The site considered here, on an MPN domain-containing protein, poses a problem of mixed chemistry. A helix sets greasy side chains among charged and amide groups, with aliphatic strand residues and aromatic loop residues nearby. Any binder has to cover nonpolar surface without stranding polar groups away from water. The binder here is a nanobody (VHH), and each step makes substitutions in the current lead, the best design so far. Every structure and binding outcome below comes from computational prediction rather than measurement.

Target sequence: MAVRLTRTQLKQMVSQARAEAPNECCGLLLGSGDIVAEVLPARNTAADLPEPRDPRRHYYLDDQVQLKAMRLEQERGWQIVGIYHSHPATEARPSATDRALAFWQSPRYVIISLADASRPDVRAFRITDRSNGDGTPVSDSSGNPVKDVTEEDVVVT

Starting nanobody: QVQLQESGGGLVQAGGSLRLSCAASGYISEIRIVGWYRQAPGKEREFVAAILNEKHADYADSVKGRFTISRDNAKNTVYLQMNSLKPEDTAVYYCAASGPGSIVKASYWGQGTQVTVSS

In silico complex, binder last:
Amino acid sequence: MAVRLTRTQLKQMVSQARAEAPNECCGLLLGSGDIVAEVLPARNTAADLPEPRDPRRHYYLDDQVQLKAMRLEQERGWQIVGIYHSHPATEARPSATDRALAFWQSPRYVIISLADASRPDVRAFRITDRSNGDGTPVSDSSGNPVKDVTEEDVVVT
Amino acid sequence: QVQLQESGGGLVQAGGSLRLSCAASGYISEIRIVGWYRQAPGKEREFVAAILNEKHADYADSVKGRFTISRDNAKNTVYLQMNSLKPEDTAVYYCAASGPGSIVKASYWGQGTQVTVSS
Repeated sequence: MAVRLTRTQLKQMVSQARAEAPNECCGLLLGSGDIVAEVLPARNTAADLPEPRDPRRHYYLDDQVQLKAMRLEQERGWQIVGIYHSHPATEARPSATDRALAFWQSPRYVIISLADASRPDVRAFRITDRSNGDGTPVSDSSGNPVKDVTEEDVVVT
Repeated sequence: QVQLQESGGGLVQAGGSLRLSCAASGYISEIRIVGWYRQAPGKEREFVAAILNEKHADYADSVKGRFTISRDNAKNTVYLQMNSLKPEDTAVYYCAASGPGSIVKASYWGQGTQVTVSS
């Protein structure tokens, strides 16, 4: 499985990540199947939550971008292909926090690492709840859902 | 599971007003966005309005300034106040909500309520 981006779309995401460092940037990838038709940048509102989070280590997509995505689904028939965010200082892999907060299972999670600012690293993952044979979630010893992380290709077209 | 029930539709003359309600039940803690869509005979379903929490609303251009979406979290109910109604607003109005597996794609739909605006 893959996430398919144009070079222009990839440059847009990397440019956003650089501009917002040392804060995490975030946004949505809208389109159909594995093809991204539009990059929808979001403001990271982690610091504005009722229980504020450090935006250098957390992201939360602003509510207006989520509403706009719903409108674009109706107007264009698009879906969320992916949710992206940046790691300004760490590798392009889901952190423990990223895995714990991955509520939605259908989109890919795309991570942009600026750990080497001269060579941005962009990778894509699915983060899903592990299920028992009856469809109920597998839980760890603390009762939290066990997450499966699967890397997918990022294909630049 | 989330269940959505629309009410408040009916027949009204042009220039009149109606208020639609969408009551949610079931696993409602997973609902982030609630919206209204409409479908006129022979047309595709179209977006009308959506609300995220109590203050973030979006509207189709055709209804801006005439329709207001609001949410009462204590009652788990979303309202669509429709003012200055026109015959072109005639449609079945559906409540829709996001749920698990998509933060923007509606996963739950109501059965619809008819709004008819006579000239």

Residues are numbered sequentially along each chain, not by an antibody scheme.

The first step is Leu52Met+Pro100Arg+Ile103Leu, and computed binding goes up sharply. The starting nanobody has no reliable placement on the target, but this variant does. Met52 in CDR2 lies against target Asp63, Gln66 and Leu67 on the helix. In CDR3, Arg100 makes a backbone hydrogen bond to target Trp104, and Leu103 nestles among target Ile80, Ile83 and Trp104, a natural setting for an aliphatic side chain. The credit cannot be divided, and all three substitutions enter the current lead.

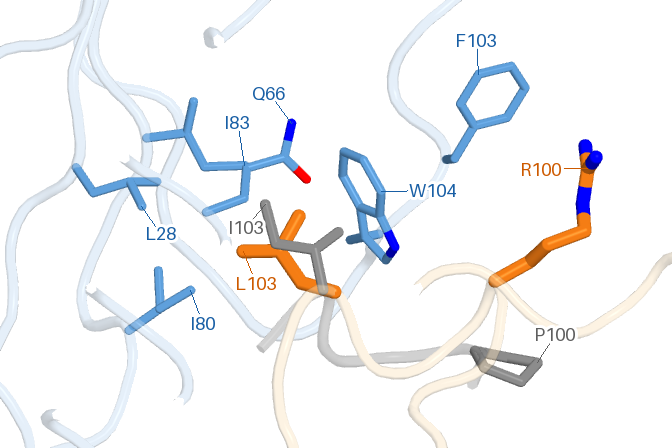
Ile103Leu and Pro100Arg near target Ile80, Ile83 and Trp104, with old side chains gray, new ones orange and target residues blue. In every panel, a dashed line is a polar contact in that particular model; the text goes by what most predictions agree on, which may be fewer bonds.

With Arg100Thr+Ser102Glu+Ala106Leu, computed binding stays about level. Leu106 rests on target Met70 and Gln74, where alanine only grazed the methionine. Against that, Thr100 gives up the bond to target Trp104, binder Lys105 loses its salt bridge to target Glu73, and framework contacts with target Gln74 lapse. Gains and losses seem to cancel, so the current lead is kept, though Arg100 is evidently replaceable in this setting.

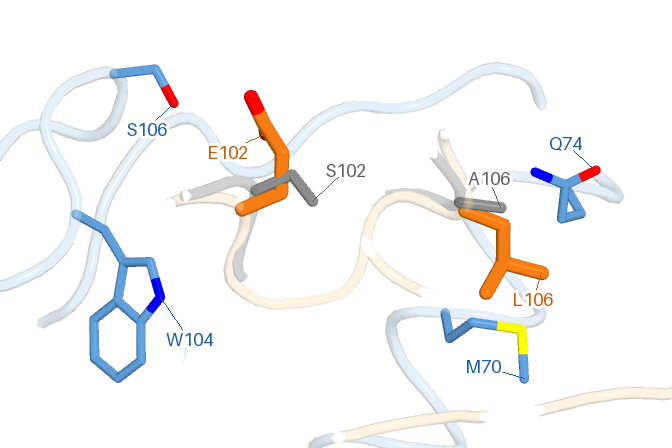
Ala106Leu and Ser102Glu, with target Met70, Gln74 and Trp104.

Ala57Glu+Arg100Gln+Ser102Thr sends computed binding far down, and the variant is dropped. No dependable complex is predicted. In the current lead, Ala57 of CDR2 skims target Gln64 and Leu67, while binder residues 100 and 102 lie by target Trp104. Since those two positions have just tolerated other side chains, a carboxylate crowded against the helix is a plausible cause, but it is not tested alone.

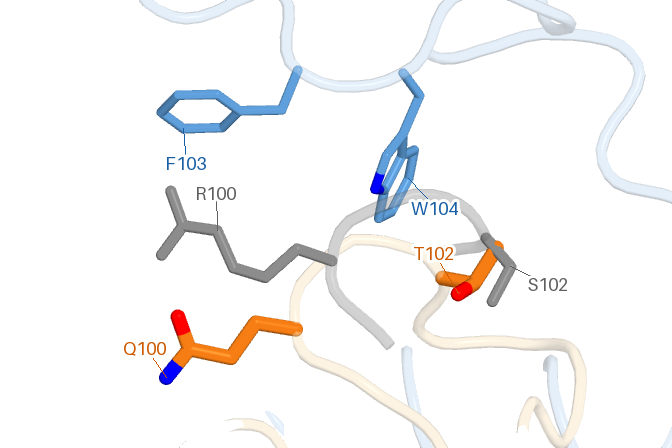
Arg100Gln and Ser102Thr beside target Phe103 and Trp104.

Next comes Ile51Met+Met52Tyr+His56Tyr, all in CDR2, and computed binding goes down steeply. The nanobody no longer finds a convincing position. Met52 had fitted against the helix, and His56 had hydrogen-bonded to target Asp63. Two tyrosines may be too bulky where a flexible thioether and a smaller ring sat. The current lead is unchanged.

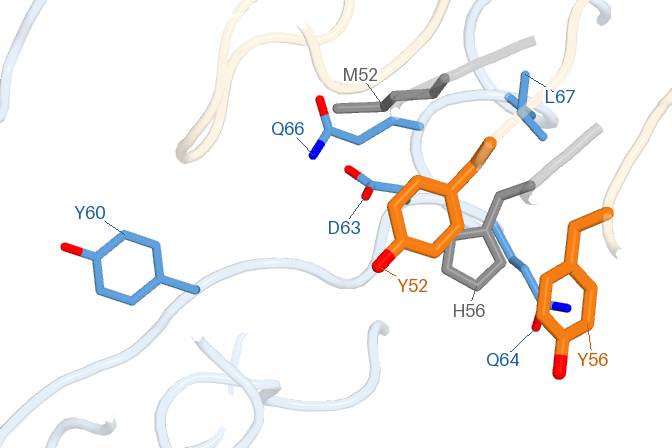
Met52Tyr and His56Tyr, with target Tyr60, Asp63, Gln66 and Leu67.

Under Ala50Leu+Ile51Thr, computed binding goes down a long way, and neither substitution is kept. Both original CDR2 residues brush target Leu67, and Ala50 also brushes target Met70, whereas the variant cannot be placed with confidence. Leucine may overfill the space beside the helix, or threonine may weaken the nanobody's own packing beneath the loop.

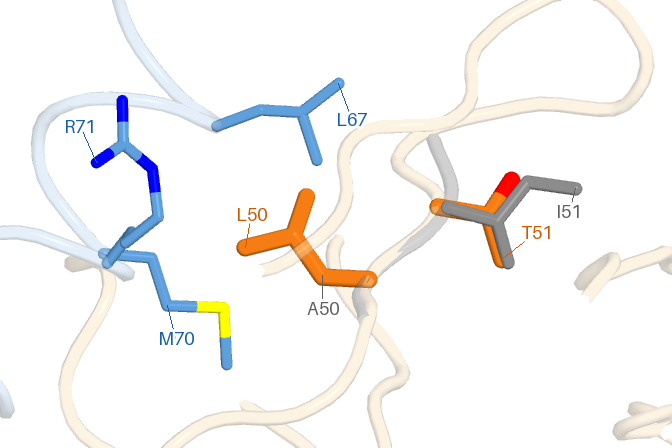
Ala50Leu and Ile51Thr laid onto the earlier design's pose, near target Leu67, Met70 and Arg71.

The step Arg32Leu+Ile33Gln+Val104Ile takes computed binding down heavily and is set aside. Its docking is uncertain, so only the old contacts offer clues. In CDR1, leucine cannot reproduce the hydrogen bond from Arg32 to target Gln66, and glutamine puts an amide where Ile33 met target Met70. Binder Val104, seated among target Gln66, Ala69, Met70 and Ile80, also grows by a carbon. Any of these could contribute.

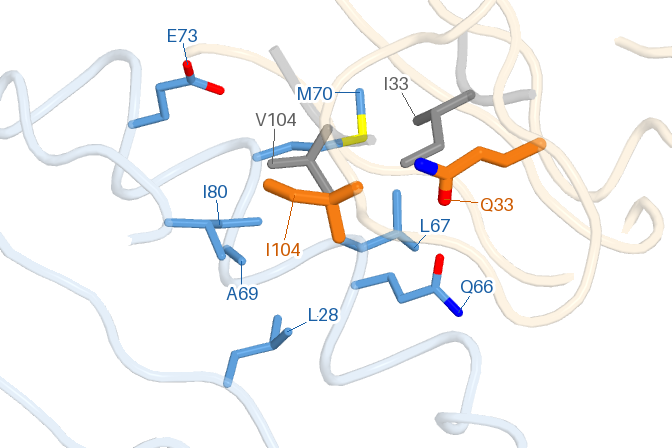
Val104Ile and Ile33Gln, with target Gln66, Ala69, Met70 and Ile80.

For Arg100Leu+Ser102Leu, computed binding goes far down. The contacts that these CDR3 positions made with target Trp104 give way to no well-defined interface. Adding grease near a tryptophan might look attractive, but the existing hydrogen bond involves backbone and may depend more on loop shape. The current lead stands.

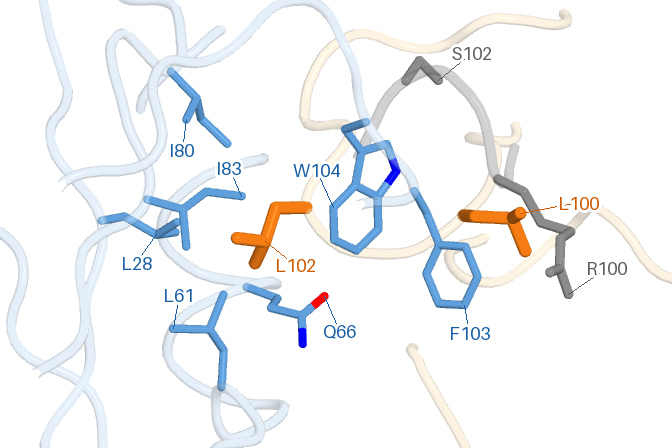
Ser102Leu and Arg100Leu laid onto the earlier design's pose, with target Ile80, Ile83, Phe103 and Trp104.

With Val34Thr+Ala106Pro, computed binding goes up, and both substitutions are carried forward. Pro106 settles onto target Met70, which alanine hardly reached. Framework Phe47 joins it there, and binder Ser102 gains a backbone hydrogen bond to target Trp104, although the salt bridge from Lys105 to target Glu73 is lost. Proline may stiffen CDR3 in a useful shape. Binder residue 34 has no stable target contact before or after, so any effect it has is probably indirect.

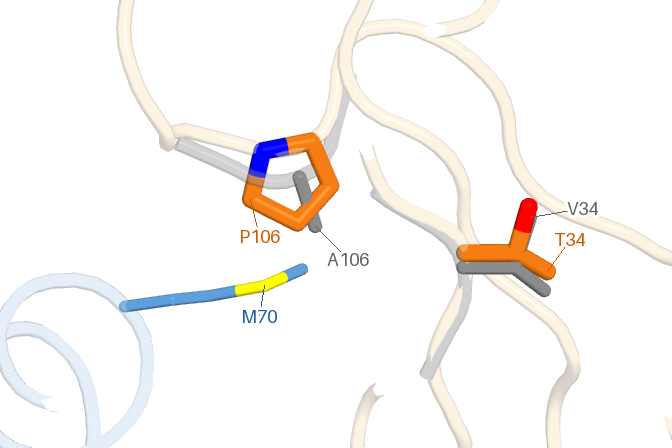
Ala106Pro and Val34Thr, with target Met70.

Arg100Ser+Gly101Tyr drives computed binding down sharply and is not adopted. Ser100 loses the backbone bond to target Trp104, and Tyr101, despite its large ring, only grazes that residue, as glycine did. The nanobody shifts on the target, and its Phe47 leaves target Met70, suggesting that a disturbance in this loop can spread across the interface.

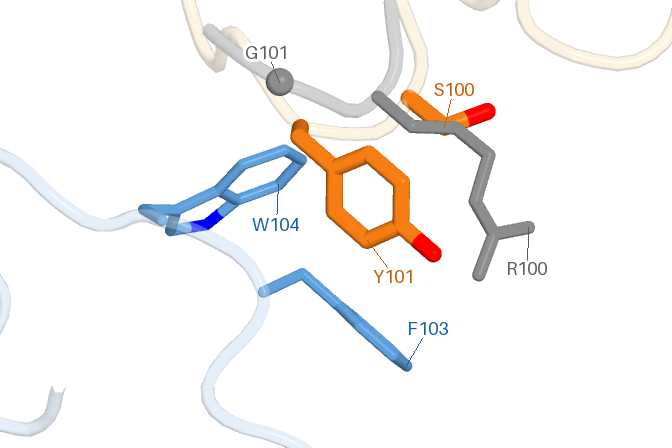
Gly101Tyr and Arg100Ser next to target Phe103 and Trp104.

After Glu54Ser+Asp58Glu+Gly101Arg, computed binding is essentially unchanged, and so the current lead remains. Glu58 preserves the salt bridge that aspartate made with target Arg71, while binder residue 54 makes no lasting contact in either form. Arg101 adds packing with target Phe103 and a backbone bond to target Trp104. Elsewhere, binder Arg32 trades target Gln66 for a salt bridge to target Asp63, and framework Tyr37 leaves the helix. The rearrangement brings no clear net gain.

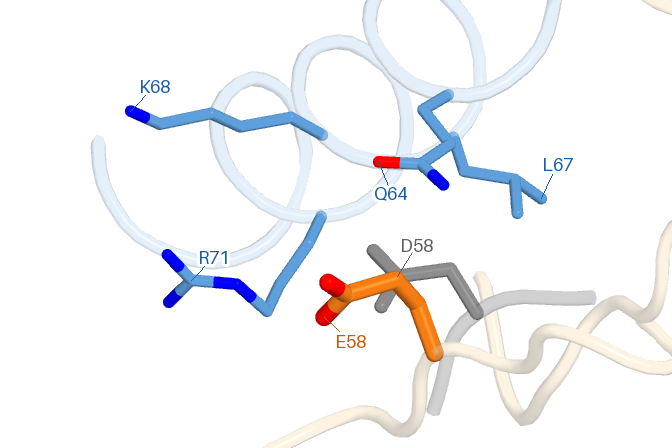
Asp58Glu, with target Gln64, Leu67, Lys68 and Arg71.

The pair Met52Arg+Pro106Ile brings computed binding down steeply and is discarded. No trustworthy binding mode remains. Arginine might be expected to pair with target Asp63, but Met52 also covers target Gln66 and Leu67, where a charged group may fit poorly. Isoleucine meanwhile removes the proline's backbone restraint beside target Met70, so the cause is ambiguous.

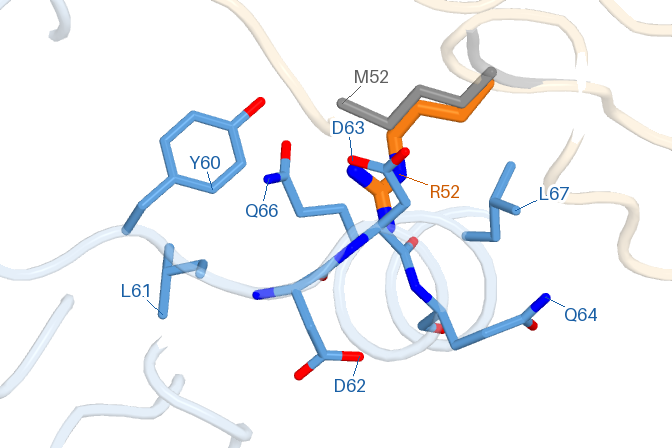
Met52Arg laid onto the earlier design's pose, near target Asp63, Gln66 and Leu67.

Ser98Val+Lys105Ser moves computed binding up, and this variant becomes the current lead. Val98 supplies a nonpolar contact with target Met70 that serine lacked, while Pro106 withdraws from it. Ser105 hydrogen-bonds to target Glu73, which the lysine by now scarcely touched, so a short donor may suit the spacing better. Binder Ala50 also closes onto target Met70, and Leu103 reaches target Leu28. Either substitution, or both, may be responsible.

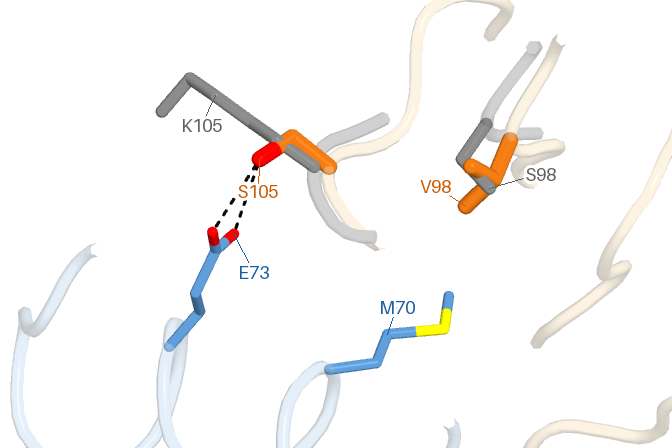
Lys105Ser and Ser98Val, with target Met70 and Glu73.

With Gly101Pro+Leu103Arg+Ser105Thr, computed binding goes down drastically, leaving the current lead in place. The prediction yields no credible complex. Leu103 had occupied a pocket lined by target Leu28, Leu61, Ile80, Ile83 and Trp104, and burying a charge there is the likeliest problem. Proline could also distort the loop, and threonine could disturb the bond to target Glu73.

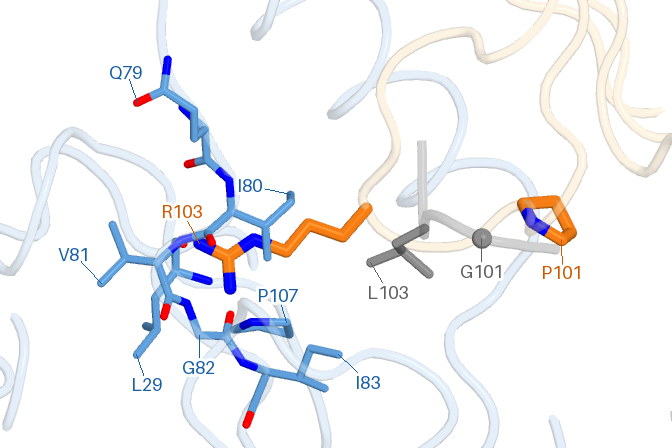
Leu103Arg and Gly101Pro laid onto the earlier design's pose, with target Ile80, Ile83 and Pro107.

Following Ala50Leu+Ser102Ile, computed binding goes far down, and the variant is dropped. Its position on the target is unresolved. Ala50 had been in contact with target Met70, and Ser102 had made a backbone bond to target Trp104. Both substitutions put bulky hydrocarbon in place of a small residue, echoing earlier losses at these positions, so crowding or a changed loop shape is a reasonable guess.

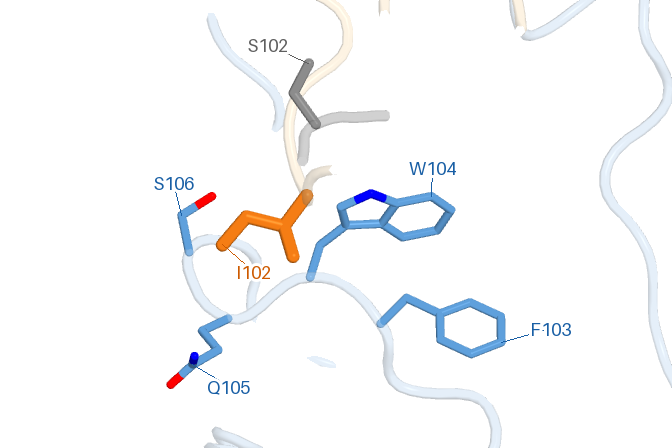
Ser102Ile laid onto the earlier design's pose, beside target Phe103, Trp104, Gln105 and Ser106.

Ile33Tyr+Leu103Gly pulls computed binding down sharply and is not kept. Tyr33 actually extends the isoleucine's contact with target Met70 to target Leu67 and Gln66, hydrogen-bonding to the latter. Gly103, however, vacates the hydrophobic pocket, retaining only a faint touch on target Trp104, and framework Tyr37 and Phe47 come off target Met70. The emptied pocket probably outweighs whatever the tyrosine adds.

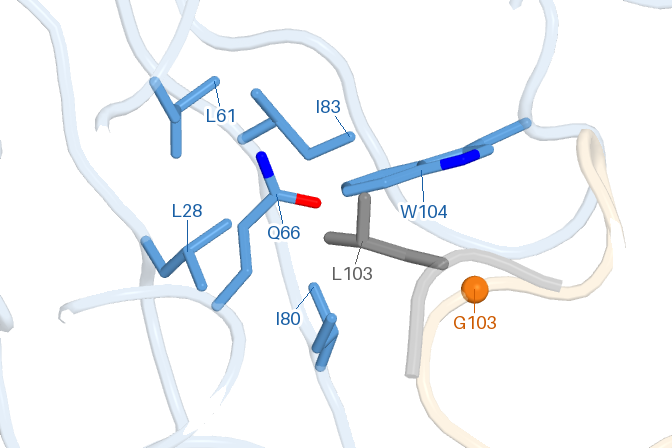
Leu103Gly, with target Leu28, Leu61, Ile80, Ile83 and Trp104.

For Val104Phe+Ser105Arg, computed binding goes down, so the current lead holds. Phe104 keeps most of the valine's neighbours and reaches target Leu28, which binder Leu103 gives up while gaining target Pro107. Arg105 bonds to the backbone of target Trp78 in place of the serine's bond to target Glu73. The ring seems to fit, but it may compete with Leu103 for room, and the exchanged hydrogen bond may be a poor trade.

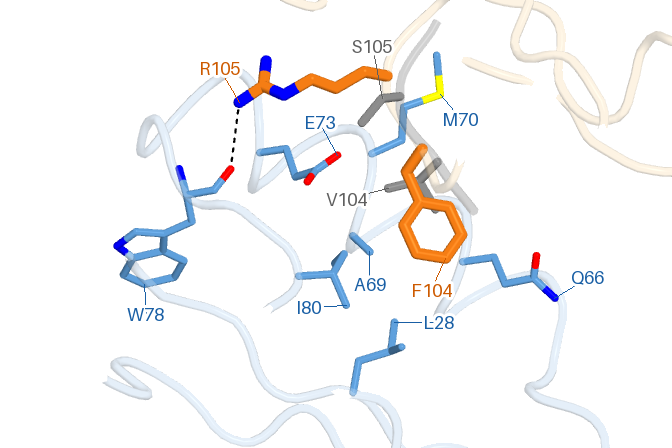
Val104Phe and Ser105Arg, with target Leu28, Met70, Glu73 and Trp78.

The CDR2 step Met52Ala+Lys55Gly takes computed binding down a long way and is set aside. Ala52 still meets target Asp63 but falls short of target Gln66 and Leu67. Binder Asn53 and Ala57 lose their hydrogen bonds to the helix, and binder Glu54 comes close to the like charge of target Asp63. Lost methionine packing is a likely cause, although glycine at 55, which has no persistent target contact, could loosen the loop.

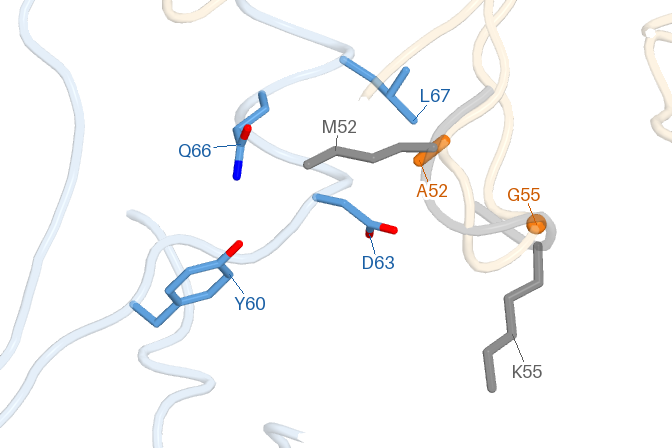
Met52Ala and Lys55Gly, with target Tyr60, Asp63, Gln66 and Leu67.

With Ala50Met+Val98Phe+Ser102Tyr, computed binding goes down steeply, and nothing is carried forward. The variant has no clear docking position. Ala50 and Val98 already touched target Met70, and Ser102 lay against target Trp104, so enlarging all three probably prevents the surfaces from meeting.

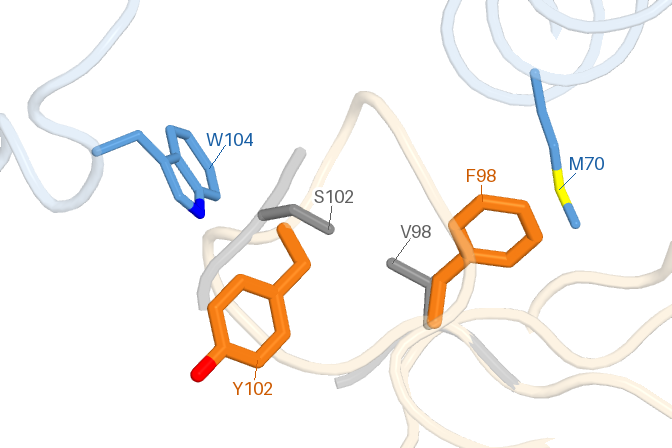
Ser102Tyr and Val98Phe laid onto the earlier design's pose, with target Met70 and Trp104.

The best design overall carries Val34Thr+Leu52Met+Ser98Val+Pro100Arg+Ile103Leu+Lys105Ser+Ala106Pro. Its computed binding is far above that of the starting nanobody, and its interface is predicted with confidence.

Final sequence: QVQLQESGGGLVQAGGSLRLSCAASGYISEIRITGWYRQAPGKEREFVAAIMNEKHADYADSVKGRFTISRDNAKNTVYLQMNSLKPEDTAVYYCAAVGRGSLVSPSYWGQGTQVTVSS

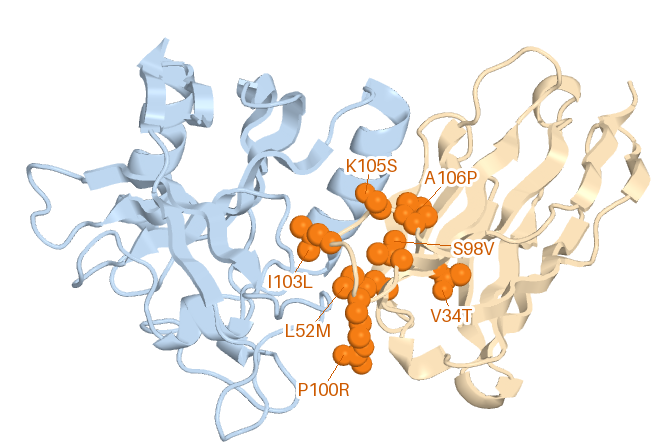
The whole final complex, with the target pale blue, the binder pale orange and side chains that differ from the start as orange spheres.

The predictions favor a binder that fills the hydrophobic pocket and fits closely along the helix, though each positional preference is inferred from substitutions made in groups. In CDR3, they favor leucine at 103 against target Leu28, Leu61, Ile80, Ile83 and Trp104, with a compact valine at 104 between the helix and target Ile80. Target Met70 is surrounded by the binder's small Ala50, aliphatic Ile33, Val98 and Val104, and aromatic framework residues Tyr37 and Phe47. Binder position 52 does best with a flexible, uncharged methionine.

Polar partners complete the predicted interface: binder Asn53 and His56 for target Asp63, Arg32 for target Gln66, an acid at 58 for target Arg71, and Ser105 for target Glu73. Backbone hydrogen bonds link binder positions 100 and 102 to target Trp104, 57 to target Gln64, and 45 to target Gln74.

The predictions disfavor designs that charge or remove the binder's side chain at 103, replace Met52 with an aromatic, charged or tiny residue, enlarge Ala50, or put bulky hydrophobic groups at 102. They favor moderately sized nonpolar side chains on the greasy patches, with well-placed hydrogen bonds around them.